Engineer: An aspartate ringed by binder arginine and glutamine side chains marks this site on the DUF2695 domain-containing protein from Chitinophagaceae.

The target sequence is: MPSKAEKERRKQLLAPLLQQAAETFEKGLPMPRERFHQLFDYLDEVLGIHGCDHSPGLTLSYLHAAGVEYPDAILIWLQEHGGHCDCEILANVEDLFE

The starting minibinder, 91 residues long, is: QSLREAIQRLTLRLRDARSKLSKRDVPKVGPYFHEMREARREKDYERFLRTAERLIPAIKELDPGVDEAALRRLFRRAEARVEEYLRALRQ

In silico complex, binder last:
Amino acid sequence: MPSKAEKERRKQLLAPLLQQAAETFEKGLPMPRERFHQLFDYLDEVLGIHGCDHSPGLTLSYLHAAGVEYPDAILIWLQEHGGHCDCEILANVEDLFE
Amino acid sequence: QSLREAIQRLTLRLRDARSKLSKRDVPKVGPYFHEMREARREKDYERFLRTAERLIPAIKELDPGVDEAALRRLFRRAEARVEEYLRALRQ
């Protein structure tokens, strides 16, 4: 088990990299962070009613209803981040916004 | 395996099990998933685990063919990571 000093040194070396990654993620968002939170709240509600058919169909319905200009670009972004269906979007992609 | 990864794997496997339920049965477990999501957002991992532990037999009752052993293995892994997390917070 590494010593306390070794754990602290490893933490200090990683912190700038983690901060840079977080900043890159934020700058690359294809729509506002608040819109993503609204999407996740919607999915939580409707998946609890309808379940998932292993497609991003509920996400697409939300994007159209919300008037998102380029919904296909949002879907591509979601796929690149582990969200290939509505269930994965809520389980995997929302986690990136914490 | 980190805490985050363990929570994600358990959640995804439980959601997959829900997707195999009939449309009539899906809403019967919906409240468990909502509570787990709220607990996760609040970082209340003990509430998350308590809810998941109750969800597993609820799914089994609705779908006797579910791989309960796989769900419980993922649950125990998440439980171990949560205990580690809670121990670190007390230091």

Analyst: That is target Asp95, on an acidic surface facing the binder's first two helices. Every structure and outcome here is computed, and none is measured. Each candidate is made from the best design so far, the reference, and compared with it.

Engineer: Would you expect Gln8→Tyr to destabilise the complex?

Analyst: Yes, it is predicted to be destabilised. Gln8, on the first helix, hydrogen-bonds to target Asp95. With tyrosine there is no reliable binding pose, perhaps because the bulky ring cannot reproduce that bond.

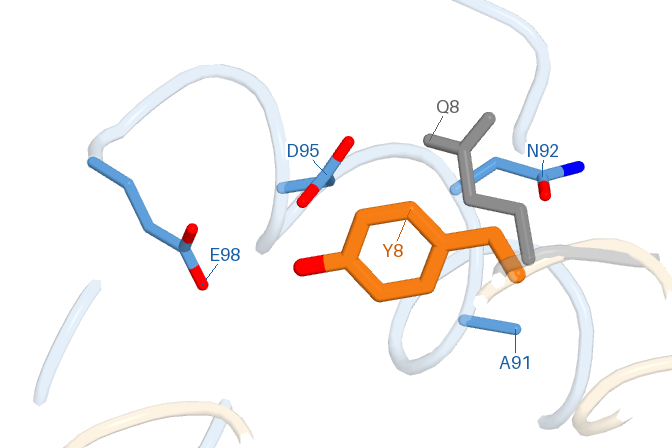
Gln8→Tyr overlaid on the earlier pose, with the old side chain gray, the new one orange, and target Ala91, Asn92, Asp95 and Glu98 blue. Throughout, dashed lines are the polar contacts of just the one model drawn; some don't hold up in repeat predictions, and the text doesn't count them.

Engineer: Is the Arg54→Glu candidate a stronger binder than the reference?

Analyst: No, it is modelled as about equivalent. This third-helix position has no lasting target contact with either charge, and Arg54 stays.

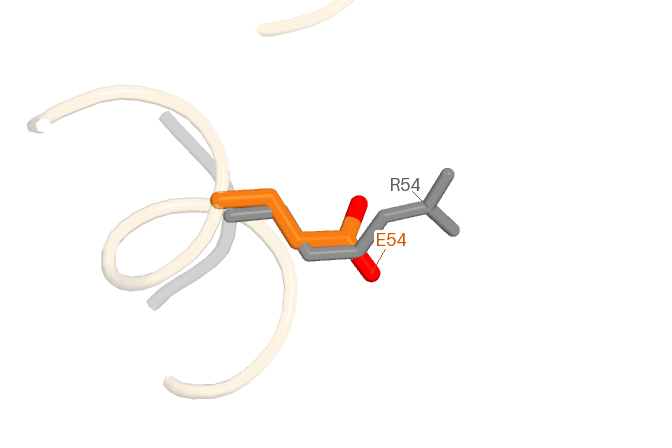
Arg54→Glu, with no target residue close enough to draw.

Engineer: Does Leu12→Lys improve complementarity at the interface?

Analyst: No, predicted binding worsens. Leu12, on the first helix, rests against target Glu88 and Ala91, and lysine leaves the placement uncertain. Despite the nearby acid, this spot seems to suit a nonpolar side chain.

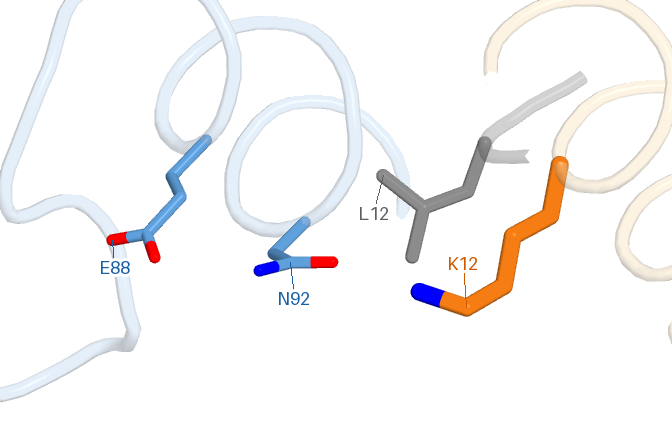
Leu12→Lys beside target Glu88 and Asn92.

Engineer: Is the Pro27→Tyr candidate predicted to bind more strongly?

Analyst: No, weaker binding is predicted. Pro27, on the second helix, only grazes target Gly48 and Ile49. No dependable pose emerges with tyrosine, and such light contacts do not explain why.

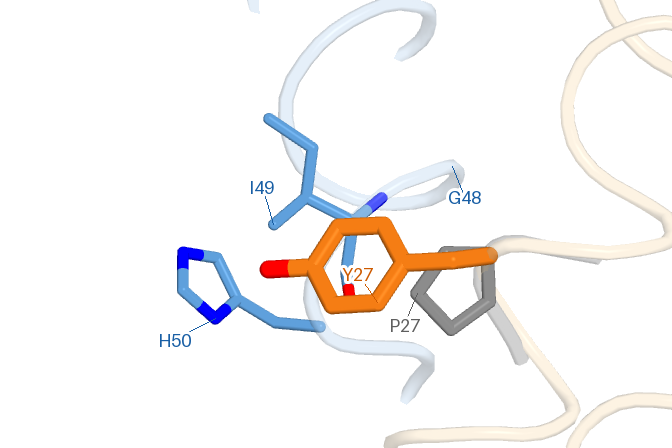
Pro27→Tyr on the earlier pose, near target Gly48, Ile49 and His50.

Engineer: Tell me whether Arg41→Pro gains or loses affinity.

Analyst: It loses predicted affinity. Arg41 forms a salt bridge with target Asp41. Proline removes the charge and may distort the second helix, either of which could explain why the candidate has no settled placement.

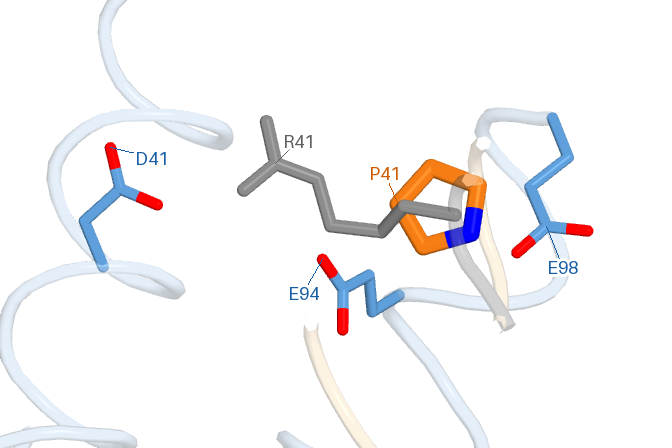
Arg41→Pro on the earlier pose, near target Asp41, Glu94 and Glu98.

Engineer: Would you expect Arg4→Val, Arg15→Ala and His34→Asn together to destabilise the complex?

Analyst: Yes, a less stable complex is expected. In the reference, Arg4 pairs with target Asp95, Arg15 lies against target Cys87 and Leu90, and His34 hydrogen-bonds to target Asp44. The shorter replacements may not reach those partners, but the pose is uncertain and no single edit can be blamed.

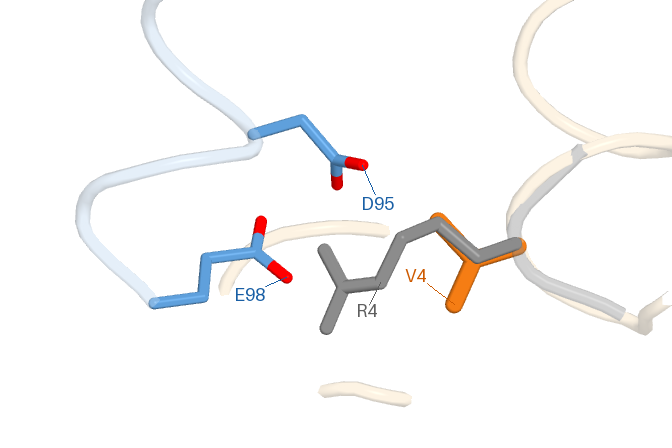
Arg4→Val on the earlier pose, near target Asp95 and Glu98.

Engineer: Is the Phe33→Lys candidate a stronger binder than the reference?

Analyst: No, it is computed to be weaker. Phe33, on the second helix, only brushes target Asp44. Lysine could in principle pair with that acid, yet no convincing pose results. The contacts leave the cause open.

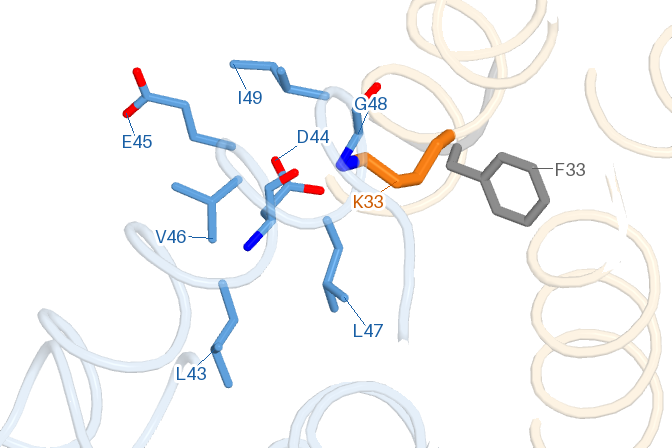
Phe33→Lys on the earlier pose, near target Asp44, Leu47 and Gly48.

Engineer: Does His34→Tyr improve the fit with the target?

Analyst: Yes, predicted binding improves, and this becomes the reference. The second-helix histidine's hydrogen bond to target Asp44 goes, and tyrosine finds no steady partner, but the binder shifts. Arg15 gains salt bridges to target Asp44 and Glu94 while leaving Cys87. Gln8 moves its hydrogen bond from target Asp95 to the Ala91 backbone, and Arg37 leaves target Leu90. The benefit may be indirect, through the new charge pairs.

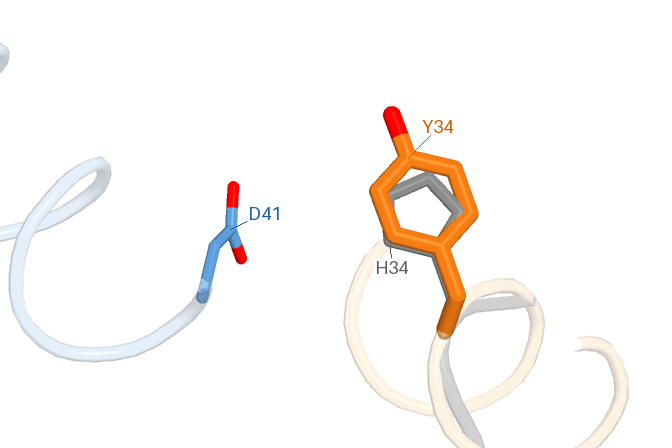
His34→Tyr near target Asp41, with the old binder overlaid on the new pose.

Engineer: Is the Arg41→Tyr candidate predicted to bind more strongly?

Analyst: No, it is predicted to bind far more weakly. Arg41 lies against target His37 and pairs with target Asp41, while tyrosine gives no trustworthy pose. Both proline and tyrosine fare worse here, suggesting that the positive charge matters.

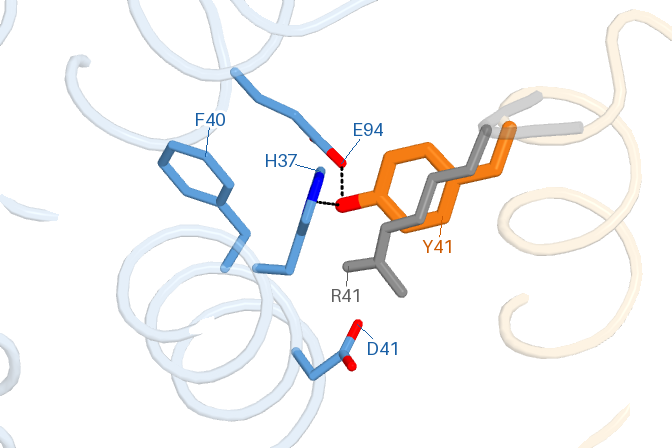
Arg41→Tyr beside target His37, Phe40, Asp41 and Glu94.

Engineer: Tell me whether Ala88→Leu gains or loses affinity.

Analyst: Neither; computed affinity is about unchanged. This position on the binder's fourth helix makes no persistent target contact before or after, and the edit is not kept.

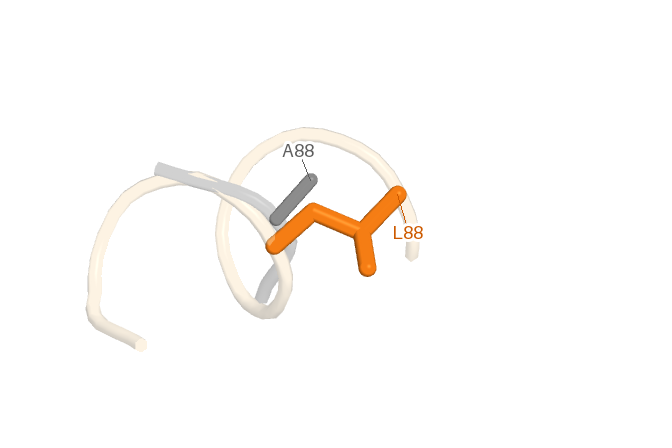
Ala88→Leu, with the old binder on the new pose and no target residue near enough to draw.

Engineer: Would you expect Phe33→Leu to destabilise the complex?

Analyst: Yes, the predicted destabilisation is large. Phe33 has only glancing contact with target Asp44, yet leucine, alongside the reference's Tyr34, leaves the binder without a reliable placement. That contact does not account for so large a drop.

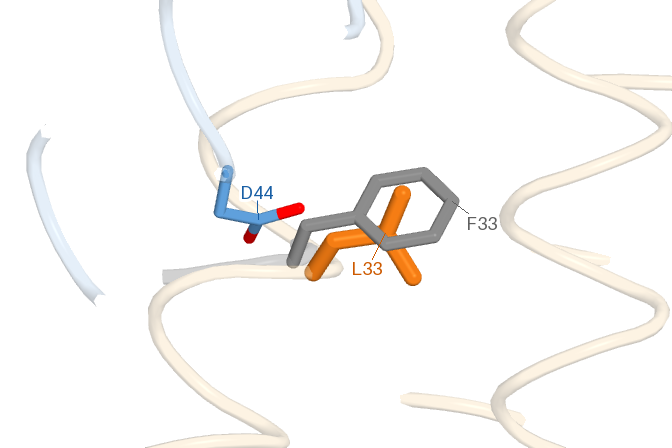
Phe33→Leu on the earlier pose, near target Asp44.

Engineer: Is the candidate with Val26→Ile, Phe33→Leu and Tyr34→His a stronger binder than the reference?

Analyst: Yes, it is modelled as far stronger, and all three edits carry forward. Where Val26, on the second helix, touches target Gly48, the larger isoleucine lies along Ile49, His50 and Gly51. The restored His34 presses against target Asp44 and hydrogen-bonds to it, while Leu33 only skims it. As the pose shifts, Gln8 trades the target's Ala91 backbone for Asp95 and Asn92, Leu12 reaches target Cys87, and Arg15 loses its salt bridges.

Better packing may contribute, but no edit earns the credit alone. Phe33→Leu is very costly by itself in the previous candidate, so its effect seems to depend on its neighbours.

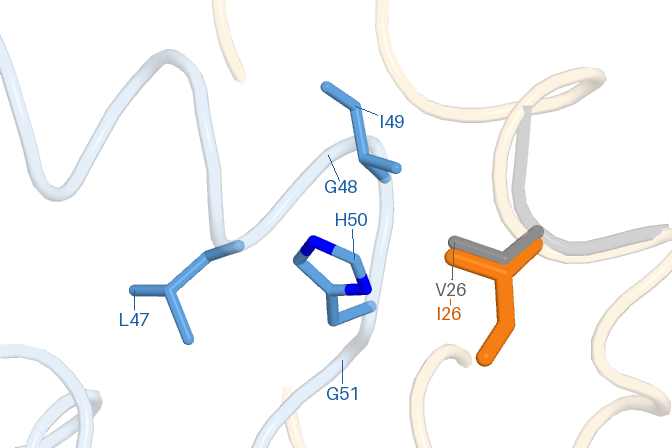
Val26→Ile near target Gly48, Ile49, His50 and Gly51, with the old binder on the new pose.

Engineer: Does Leu12→His improve complementarity?

Analyst: No, predicted binding worsens sharply. Leucine spans target Cys87, Glu88 and Ala91, whereas histidine keeps only Ala91. Binder Gln8, Arg15 and Arg18 also lose contacts, although Arg41 gains a salt bridge to target Asp41. As with lysine, a polar side chain seems poorly suited to this patch.

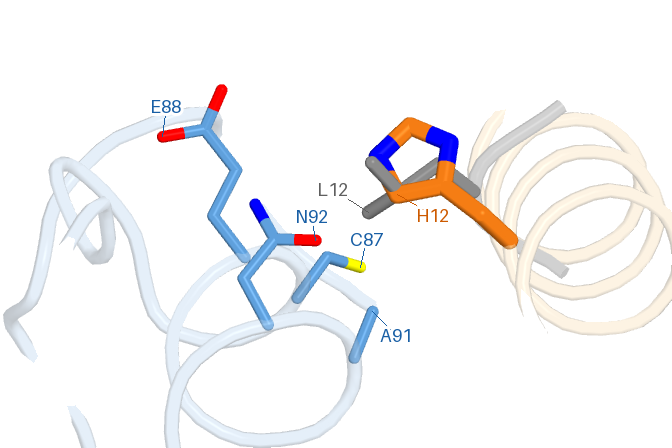
Leu12→His beside target Cys87, Glu88, Ala91 and Asn92.

Engineer: Is the candidate with Ile26→Met, Leu33→Glu and Arg40→Gly predicted to bind more strongly?

Analyst: No, far weaker binding is predicted. Met26 keeps target His50 and Gly51 but loses Ile49, and Glu33 puts a negative charge near target Asp44. Glycine removes Arg40's salt bridges to target Glu94 and Asp95 and may loosen the second helix. Any of these could contribute, and new salt bridges from binder Arg15 and Lys43 apparently do not compensate.

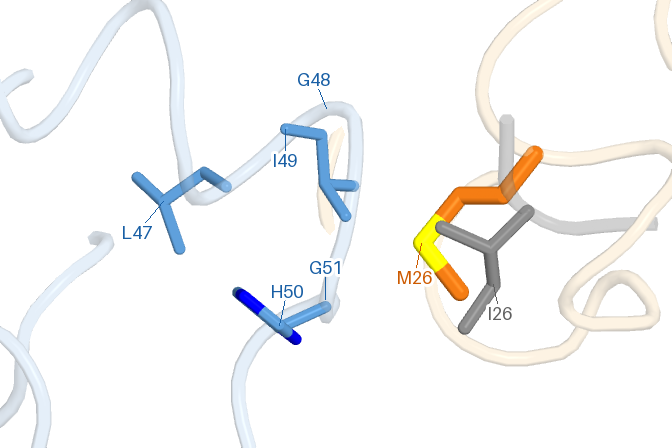
Ile26→Met beside target Ile49, His50 and Gly51.

Engineer: Tell me whether combining Arg4→His, Leu12→Gln and Lys23→Glu gains or loses affinity.

Analyst: It loses a great deal of predicted affinity. In the reference, Arg4 pairs with target Asp95, Leu12 covers the patch around target Ala91, and Lys23, in a loop, hydrogen-bonds to the backbone of target His50. The candidate has no clear pose. Reduced positive charge and poorer nonpolar packing are both plausible causes.

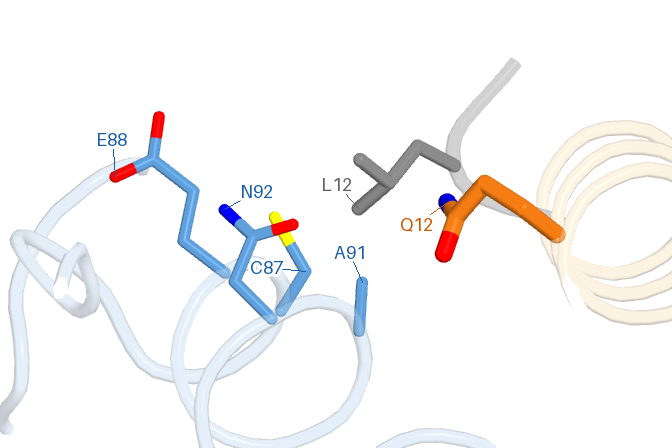
Leu12→Gln beside target Cys87, Glu88, Ala91 and Asn92.

Engineer: Would you expect Arg18→Gln to destabilise the complex?

Analyst: No, it is predicted to be stabilised, and this becomes the reference. Arg18, on the first helix, leans on target Leu47 and hydrogen-bonds to its backbone; glutamine bonds to the Gly48 backbone instead. Arg15 moves from target Leu90 to Leu47 and pairs with Asp44, perhaps because the shorter glutamine leaves room. The gain comes despite Lys23 losing its bond to target His50 and Ile26 leaving target Gly51.

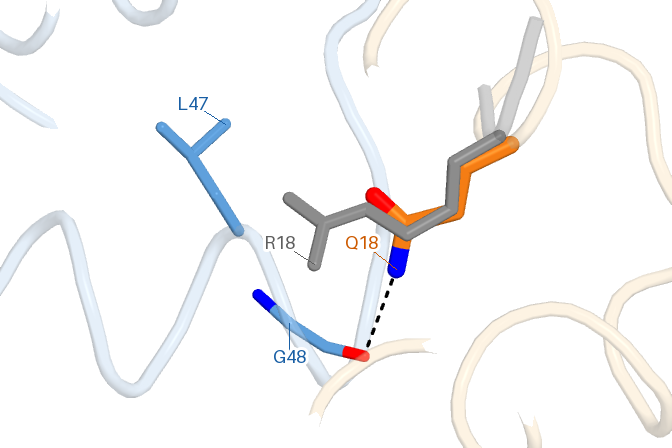
Arg18→Gln beside target Leu47 and Gly48.

Engineer: Is the candidate with Gln8→Lys, Pro27→Glu and Arg37→Leu a stronger binder than the reference?

Analyst: No, it is computed to be far weaker. Arg37, on the second helix, forms salt bridges with target Asp41, Asp44 and Glu94, which leucine cannot do. That is a plausible cause, but Gln8's bond to target Asp95 is also at stake, and Glu27 adds an acid facing an acidic target. No credible pose remains, and the effects cannot be separated.

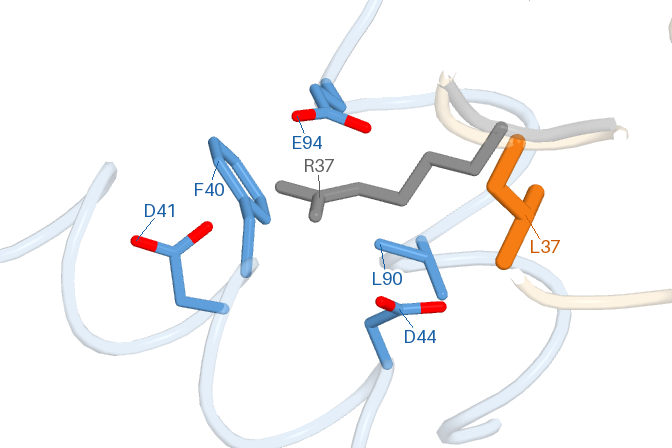
Arg37→Leu on the earlier pose, near target Asp41, Asp44, Leu90 and Glu94.

Engineer: Does Leu33→Arg improve complementarity at the interface?

Analyst: No, modelled binding worsens. Leucine hardly meets target Asp44, while arginine forms a salt bridge with it and hydrogen-bonds to its backbone. However, Arg15 gives up target Asp44 and Leu47 for Leu90, and His34 loses its packing against Asp44. The new arginine may displace existing partners, and lysine here brings no benefit either.

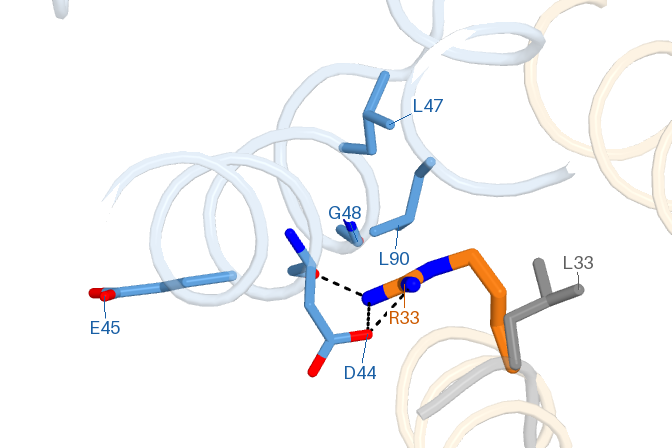
Leu33→Arg beside target Asp44, Leu47 and Leu90.

Engineer: Is the candidate with Gln18→Phe, His34→Met and Arg37→Lys predicted to bind more strongly?

Analyst: No, it is expected to bind far more weakly. Phenylalanine cannot make Gln18's hydrogen bond to target Gly48, nor methionine His34's to target Asp44. Lysine keeps the charge but lacks arginine's broad guanidinium group for bridging acids. The pose is unresolved, and any of these edits could be responsible.

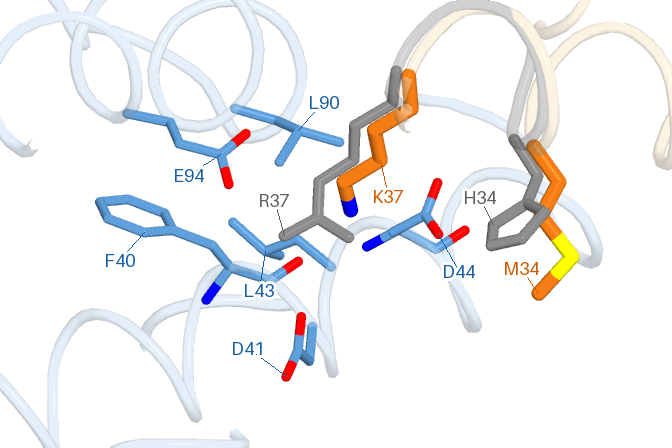
Arg37→Lys and His34→Met on the earlier pose, near target Asp41, Asp44, Leu90 and Glu94.

Engineer: Which design comes out best overall?

Analyst: The one carrying Arg18→Gln, Val26→Ile and Phe33→Leu, with His34 restored. It is predicted to bind far better than the start, and its interface is modelled with confidence.

Its sequence is: QSLREAIQRLTLRLRDAQSKLSKRDIPKVGPYLHEMREARREKDYERFLRTAERLIPAIKELDPGVDEAALRRLFRRAEARVEEYLRALRQ

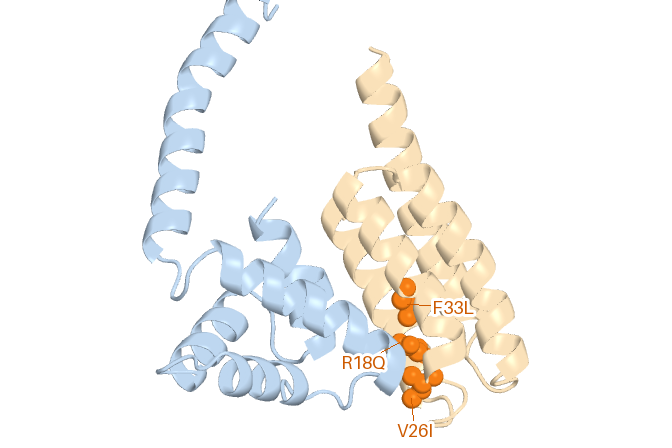
The whole final complex, with the target pale blue, the binder pale orange and side chains that differ from the start as orange spheres.

Engineer: What does this target want from a binder?

Analyst: The predictions favor arginines facing its acids. Binder Arg37 bridges target Asp41, Asp44 and Glu94. Binder Arg15, Arg40 and Arg41 pair with target Asp44, Asp95 and Glu94 respectively, while Arg4 rests against target Asp95 and Lys43 pairs with target Glu98. Among these charges, they favor hydrogen-bond donors: Gln8 for target Asp95, His34 for target Asp44, and Gln18 for the backbone of target Gly48.

They also favor nonpolar side chains, with Leu12 over target Cys87, Glu88 and Ala91, and Ile26 against target His50, although Ile26 and Leu33 are supported only as part of a combination.

They disfavor polar replacements at binder position 12, tyrosine at 8 or 27, removal of Arg41, and a positive charge at 33, even one that makes a salt bridge. Combinations replacing Arg4, Arg15, Arg37 or Arg40 also fare poorly, while the edits away from the interface, at 54 and 88, change little.